Q: What is the target?

A: A glutaredoxin from Desulfobotulus, or possibly one domain of it, from a family of small thiol redox proteins.

Q: Where is the site? Here are the sequences.

Target: MKGTDQNKSDQNKSDTVTLYSLSTCSHCKSTKQLLNECSVAYSFTDVDMLDQEERALILKELRELNPRCSFPTIVINDRVIVGFRENEIREALGL

Starting minibinder: GLQEAMDKAVDEFVEKIKSTDDLEIEFEYKESFFEVVREMGIEDALQLFAKLKERVDKSGDPRLLHIYKQLFMRWKIIYEAQN

A: It surrounds the target's Cys25 and His27, its loop from Pro67 to Phe71, and its stretch from Val82 to Glu86, reaching over to Asp48 and Arg55. The binder faces it with helices 2 and 4. All structures and outcomes here are computed, and none has been tested experimentally.

Q: Taking the best design so far as the reference, how does the S32G/G41S mutant compare in affinity?

A: It is predicted to fall short, so the starting design stays. Neither binder Ser32, in helix 2, nor Gly41, in a loop, has a steady target contact, yet the mutant cannot be placed reliably. Contacts don't explain this, though glycine may loosen the helix.

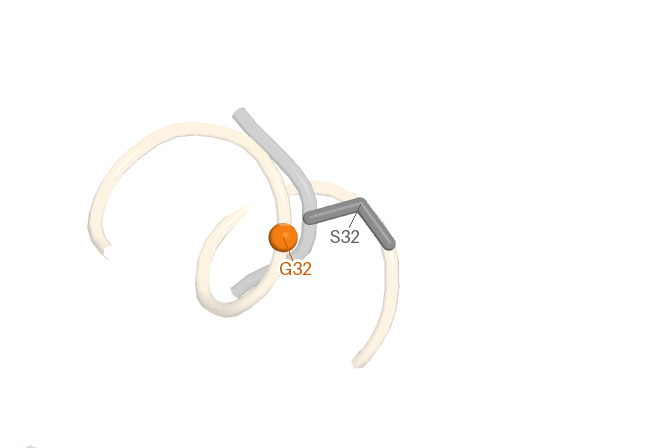
S32G laid onto the earlier pose, with no target residue near enough to draw; close-ups show old side chains gray, new ones orange and target residues blue. Here and below, any dashes link polar atoms that lie close in one sampled model; the description keeps to bonds found in a majority of the models.

Q: Would F34Y/Q70E hurt binding?

A: No, it should help greatly, and this mutant becomes the reference. In helix 4, binder Glu70 keeps glutamine's contact with target Cys25 and adds a hydrogen bond to the Ser26 backbone, which suits a carboxylate. In helix 2, Tyr34 grazes target Arg68, where phenylalanine had no steady contact. Binder Arg38 loses its hold on Arg68, and Ile77 leaves target Phe71. Neither replacement can take sole credit.

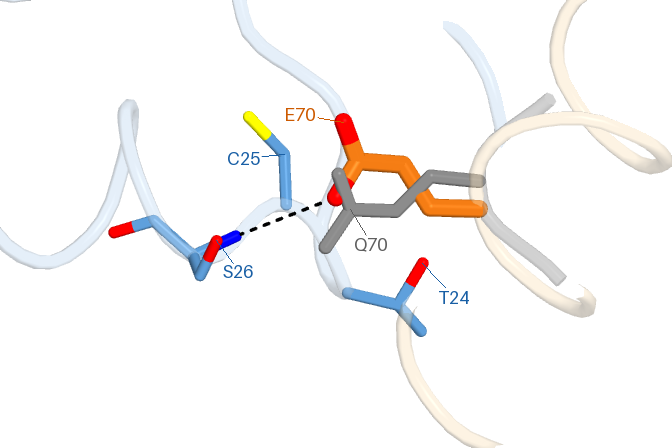
Q70E beside target Thr24, Cys25 and Ser26.

Q: Is I77Y/Q82E enhancing, neutral or detrimental?

A: Strongly detrimental, by prediction. In helix 4, binder Tyr77 keeps isoleucine's contact with target Arg55 and adds Asp48, while Glu82 turns a faint touch on target Arg63 into a salt bridge. These apparent gains don't explain the result.

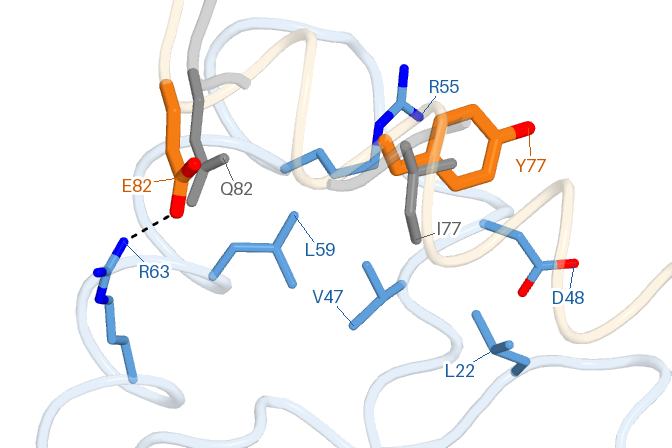
I77Y/Q82E with target Asp48, Arg55 and Arg63.

Q: Does L23Q/Q82P do anything to binding?

A: Yes, it is expected to weaken it. Binder Leu23, in helix 2, rests against target His27 and Phe84; glutamine hydrogen-bonds to His27 and Ser30 but gives up Phe84. Pro82 loses the touch on target Arg63, and binder Ala81 leaves target Ala56. Lost hydrophobic contact or a proline-distorted helix could be responsible.

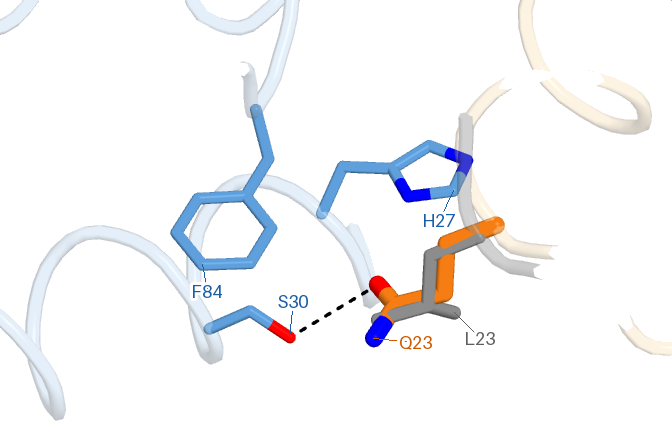
L23Q with target His27, Ser30 and Phe84.

Q: How would you describe the impact of E35I?

A: Negligible, most likely, so the reference stays. In binder helix 2, isoleucine lies against target Arg68, which glutamate only brushes, and binder Glu31 and Arg74 gain hydrogen bonds to target Ser70. The extra contacts bring no clear predicted benefit.

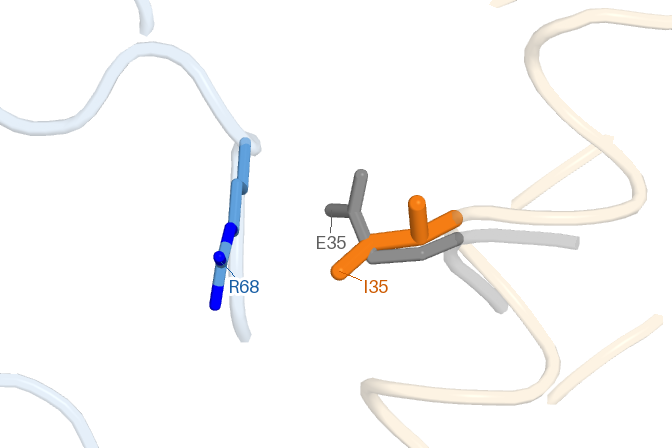
E35I beside target Arg68.

Q: Is the E31A mutant a stronger or weaker binder?

A: Much weaker, as modelled. Binder Glu31, in helix 2, forms a salt bridge with target Arg68, and with alanine no dependable pose emerges. This lone replacement suggests that the acidic side chain helps anchor the helix.

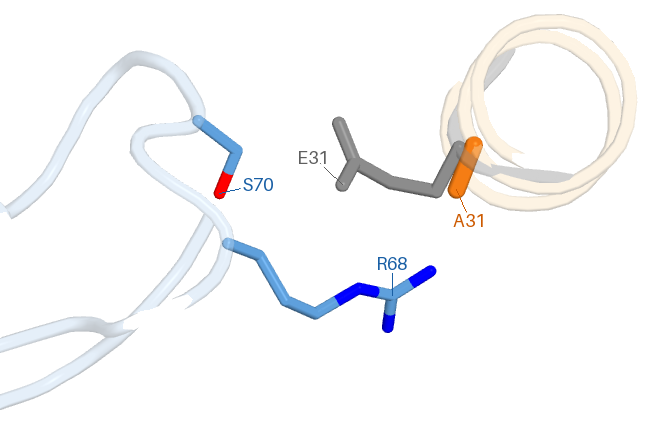
E31A near target Arg68 and Ser70.

Q: How does E70Q/I77L compare with the reference?

A: It is predicted to fall far short, with an uncertain pose. It removes the binder glutamate that bonds to the target's Ser26 backbone and reshapes the side chain against target Arg55. The starting design docks with Gln70, so that reversal may not be the whole story.

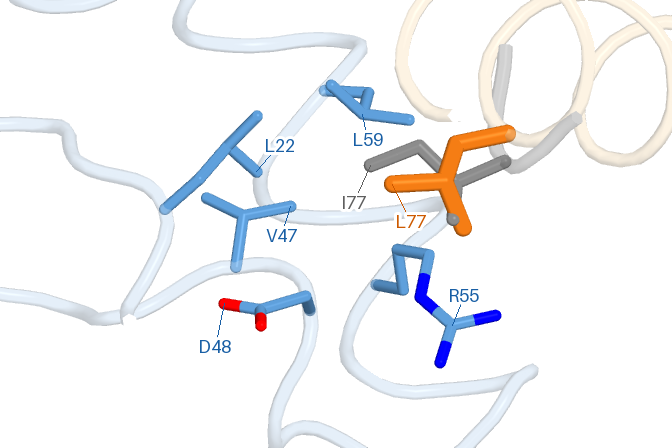
I77L among target Leu22, Val47, Asp48, Arg55 and Leu59.

Q: Would L23W/E31T hurt binding?

A: Yes, it's predicted to hurt badly, leaving no trustworthy pose. Threonine, like alanine, cannot supply binder Glu31's salt bridge to target Arg68, which might suffice as an explanation. Tryptophan may also crowd target His27 and Phe84.

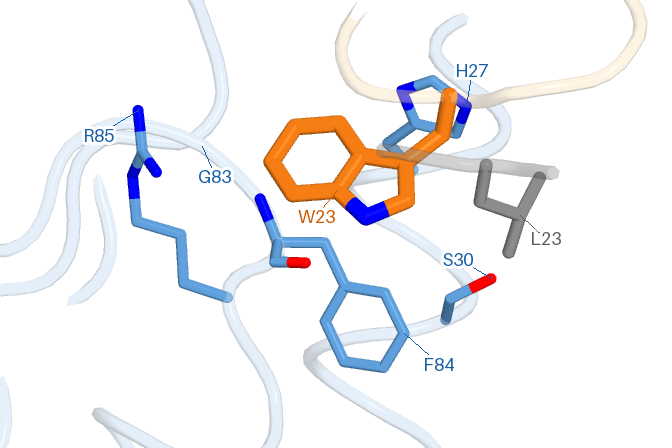
L23W near target His27, Ser30 and Phe84.

Q: How would you classify E28T/I78W?

A: Severely detrimental in the prediction, and the pose is unresolved. Binder Glu28, in helix 2, only skims target Arg85, while Ile78, in helix 4, sits against target Cys69. Tryptophan may be too bulky there, but threonine also removes a charge near the arginine.

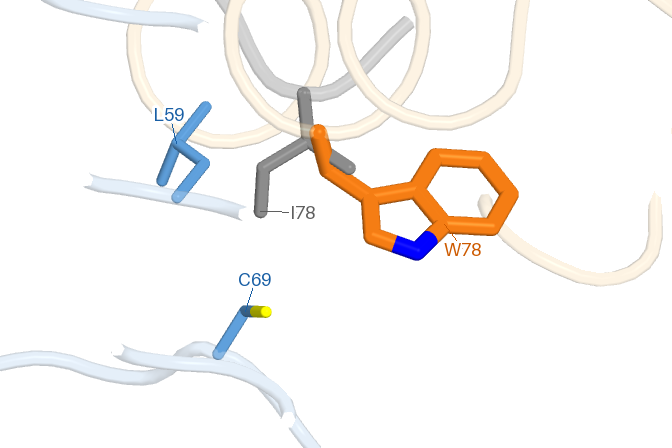
I78W with target Leu59 and Cys69.

Q: Does R38E/I77E affect binding?

A: Yes, it should weaken it sharply, and the mutant has no convincing placement. Binder Arg38, in helix 2, lightly touches target Pro67 and Arg68, and Ile77 leans on target Arg55. Acids near arginines look attractive, but Glu77 would also put a charge near target Asp48 and several hydrophobic side chains, a possible cost.

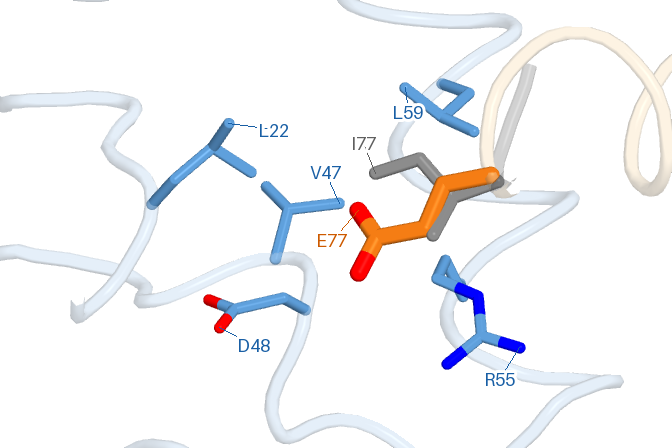
I77E laid onto the earlier pose, near target Leu22, Val47, Asp48, Arg55 and Leu59.

Q: What is the impact of M73F?

A: Very negative, most likely. In binder helix 4, both side chains contact target Asp48. With phenylalanine, however, binder Arg38 comes close to the like-charged target Arg68, and binder Glu24 loses its salt bridge to target Arg85. The rigid ring may shift the whole binder.

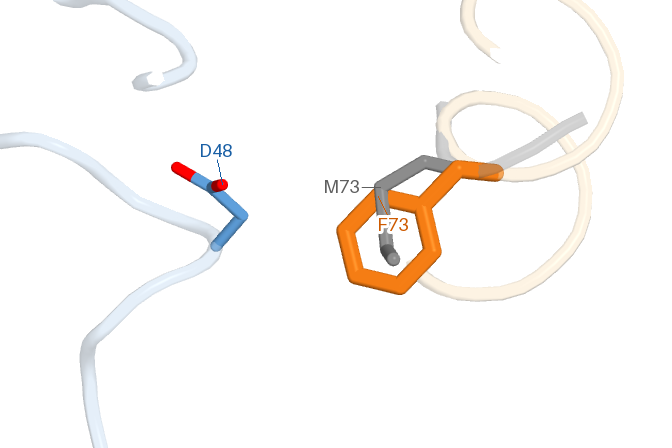
M73F beside target Asp48.

Q: Is E26P stronger or weaker?

A: Far weaker, by prediction, with no reliable docking. Binder Glu26 lies against target His27. Proline lacks the backbone NH that a helix needs, so it probably disturbs helix 2 as well as that contact.

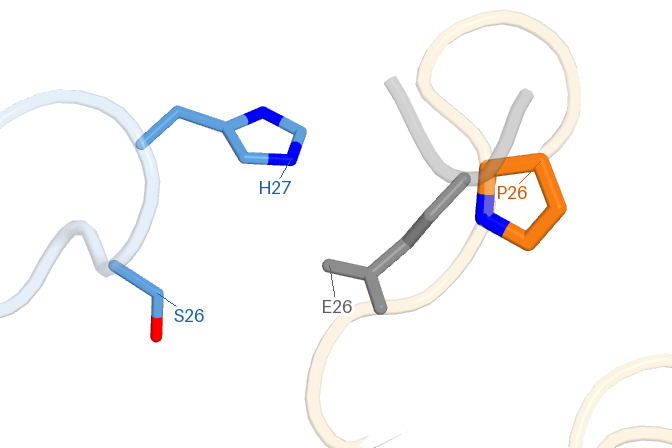
E26P near target Ser26 and His27.

Q: How does E28D compare in affinity?

A: It is predicted to outperform the reference, and takes its place. Binder Asp28 forms a salt bridge with target Arg85, which glutamate scarcely meets. The shorter side chain apparently positions the charge better, although binder Glu70 loses its bond to the target's Ser26 backbone.

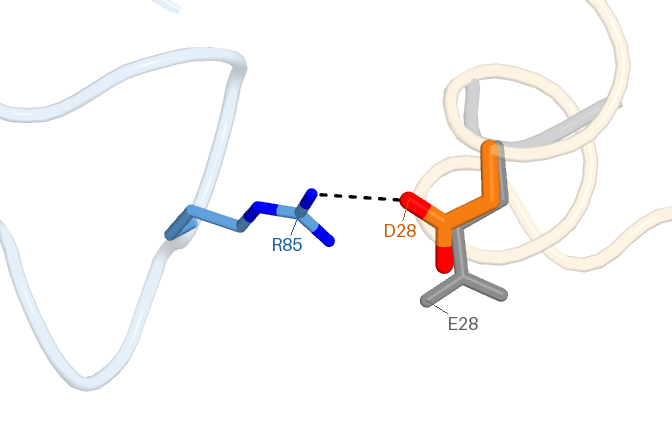
E28D beside target Arg85.

Q: Would R74Q hurt binding?

A: Yes, it's predicted to hurt. Binder Arg74, in helix 4, hydrogen-bonds to the backbone of target Arg68 and Cys69 and lies against Ser70 and Phe71. Of these, glutamine keeps only Phe71, probably lacking arginine's reach and array of donors. Binder Glu70 regains its bond to target Ser26, but Glu80 loses its salt bridge to target Arg55.

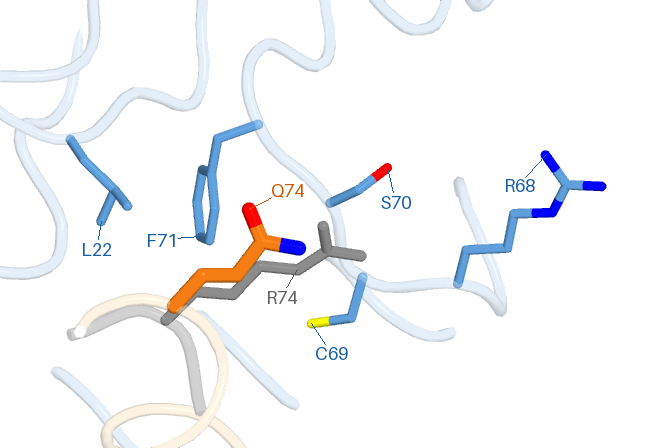
R74Q with target Arg68, Cys69, Ser70 and Phe71.

Q: Is E24W/K30S enhancing, neutral or detrimental?

A: Highly detrimental, as computed. In binder helix 2, Trp24 still touches target Arg85 but cannot form glutamate's salt bridge, and Ser30 drops lysine's contact with target His27. Binder Asp28 also loses its bridge to Arg85, and Phe27 leaves target Val82, suggesting that the helix loosens its grip more widely.

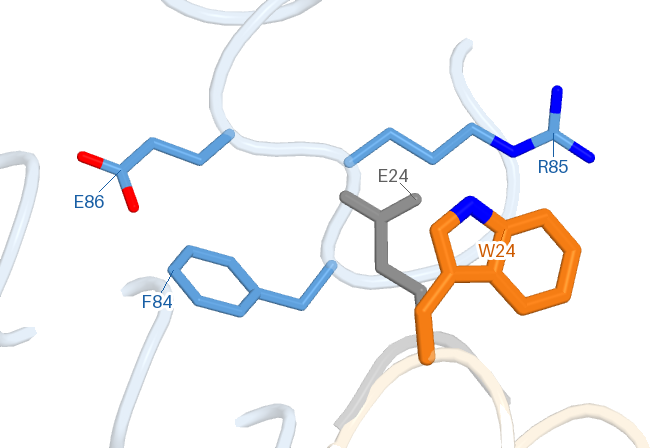
E24W with target Phe84, Arg85 and Glu86.

Q: Does K30E/D61S change binding at all?

A: Yes, it is expected to strengthen it, making this the new reference. Binder Glu30 keeps lysine's contact with target His27 and adds a hydrogen bond, while loop position 61 has no steady target contact either way. Binder Glu70 recovers its bond to the target's Ser26 backbone, though Glu24 and Glu80 lose salt bridges. Glu30 is the plausible contributor, but no mutant isolates it.

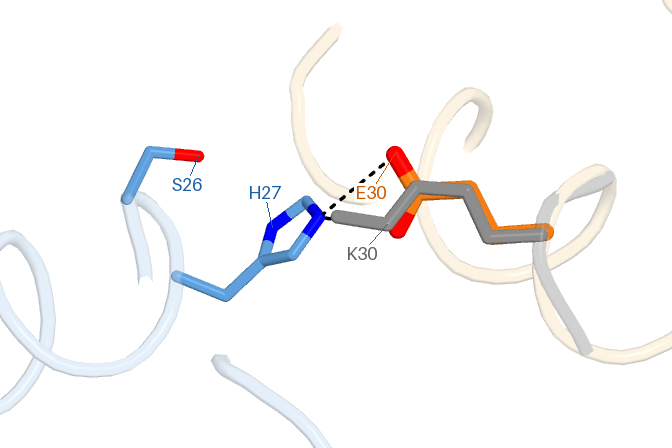
K30E near target Ser26 and His27.

Q: How would you describe the impact of E26I/R74Q?

A: Strongly negative, most likely. Binder Ile26 hardly reaches target His27, and Gln74 still touches target Ser70 and Phe71 but loses arginine's hydrogen bonds to that loop. Binder Leu23 and His66 also let go of target His27 and Thr24, respectively. R74Q alone is unfavorable on the previous reference, so both replacements may contribute.

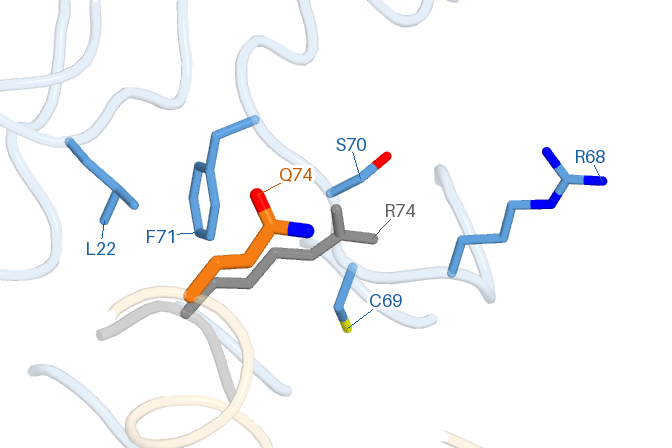
R74Q beside target Arg68, Cys69, Ser70 and Phe71.

Q: Is F13A/I78V stronger or weaker?

A: Much weaker in the prediction, with its pose in doubt. Valine shortens the binder side chain against target Cys69. Binder Phe13, in helix 1, has no steady target contact, but may support the fold, so the cause is ambiguous.

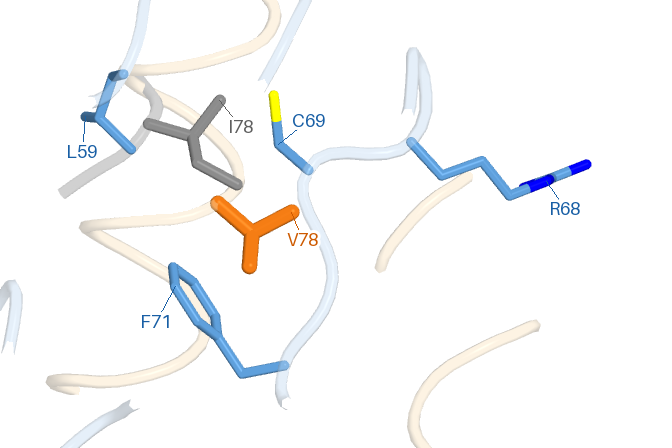
I78V with target Leu59, Arg68, Cys69 and Phe71.

Q: Which design is best overall?

A: The one carrying E28D/K30E/F34Y/D61S/Q70E. It has a confidently modelled interface and is predicted to bind far better than the start.

Final binder: GLQEAMDKAVDEFVEKIKSTDDLEIEFDYEESFYEVVREMGIEDALQLFAKLKERVDKSGSPRLLHIYKELFMRWKIIYEAQN

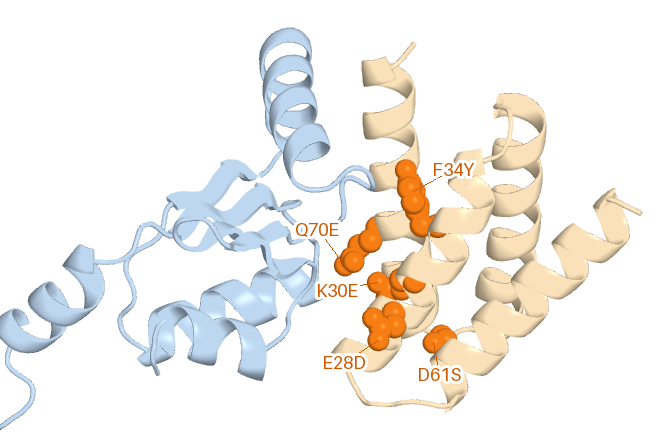
The final complex, with the target pale blue, the binder pale orange and side chains that differ from the start as orange spheres.

Q: What does this target want from a binder?

A: The predictions favor an acidic helix 2: Asp28 for target Arg85, Glu31 near target Arg68 and Ser70, and, less certainly, Glu30 for target His27. Binder Leu23 and Phe27 add hydrophobic contact around target His27 and Val82. On helix 4, they favor Arg74 bonding to the backbone of target Arg68 and Cys69, flexible Met73 against target Asp48, and probably Glu70 by target Ser26. Isoleucine is the safest choice at binder positions 77 and 78, against target Arg55 and Cys69, though every alternative comes paired with another replacement.

They argue against proline in these helices, large aromatics at binder positions 73, 77 and 78, and removing the charge at 31 or 74. An added contact alone is no assurance of better predicted binding.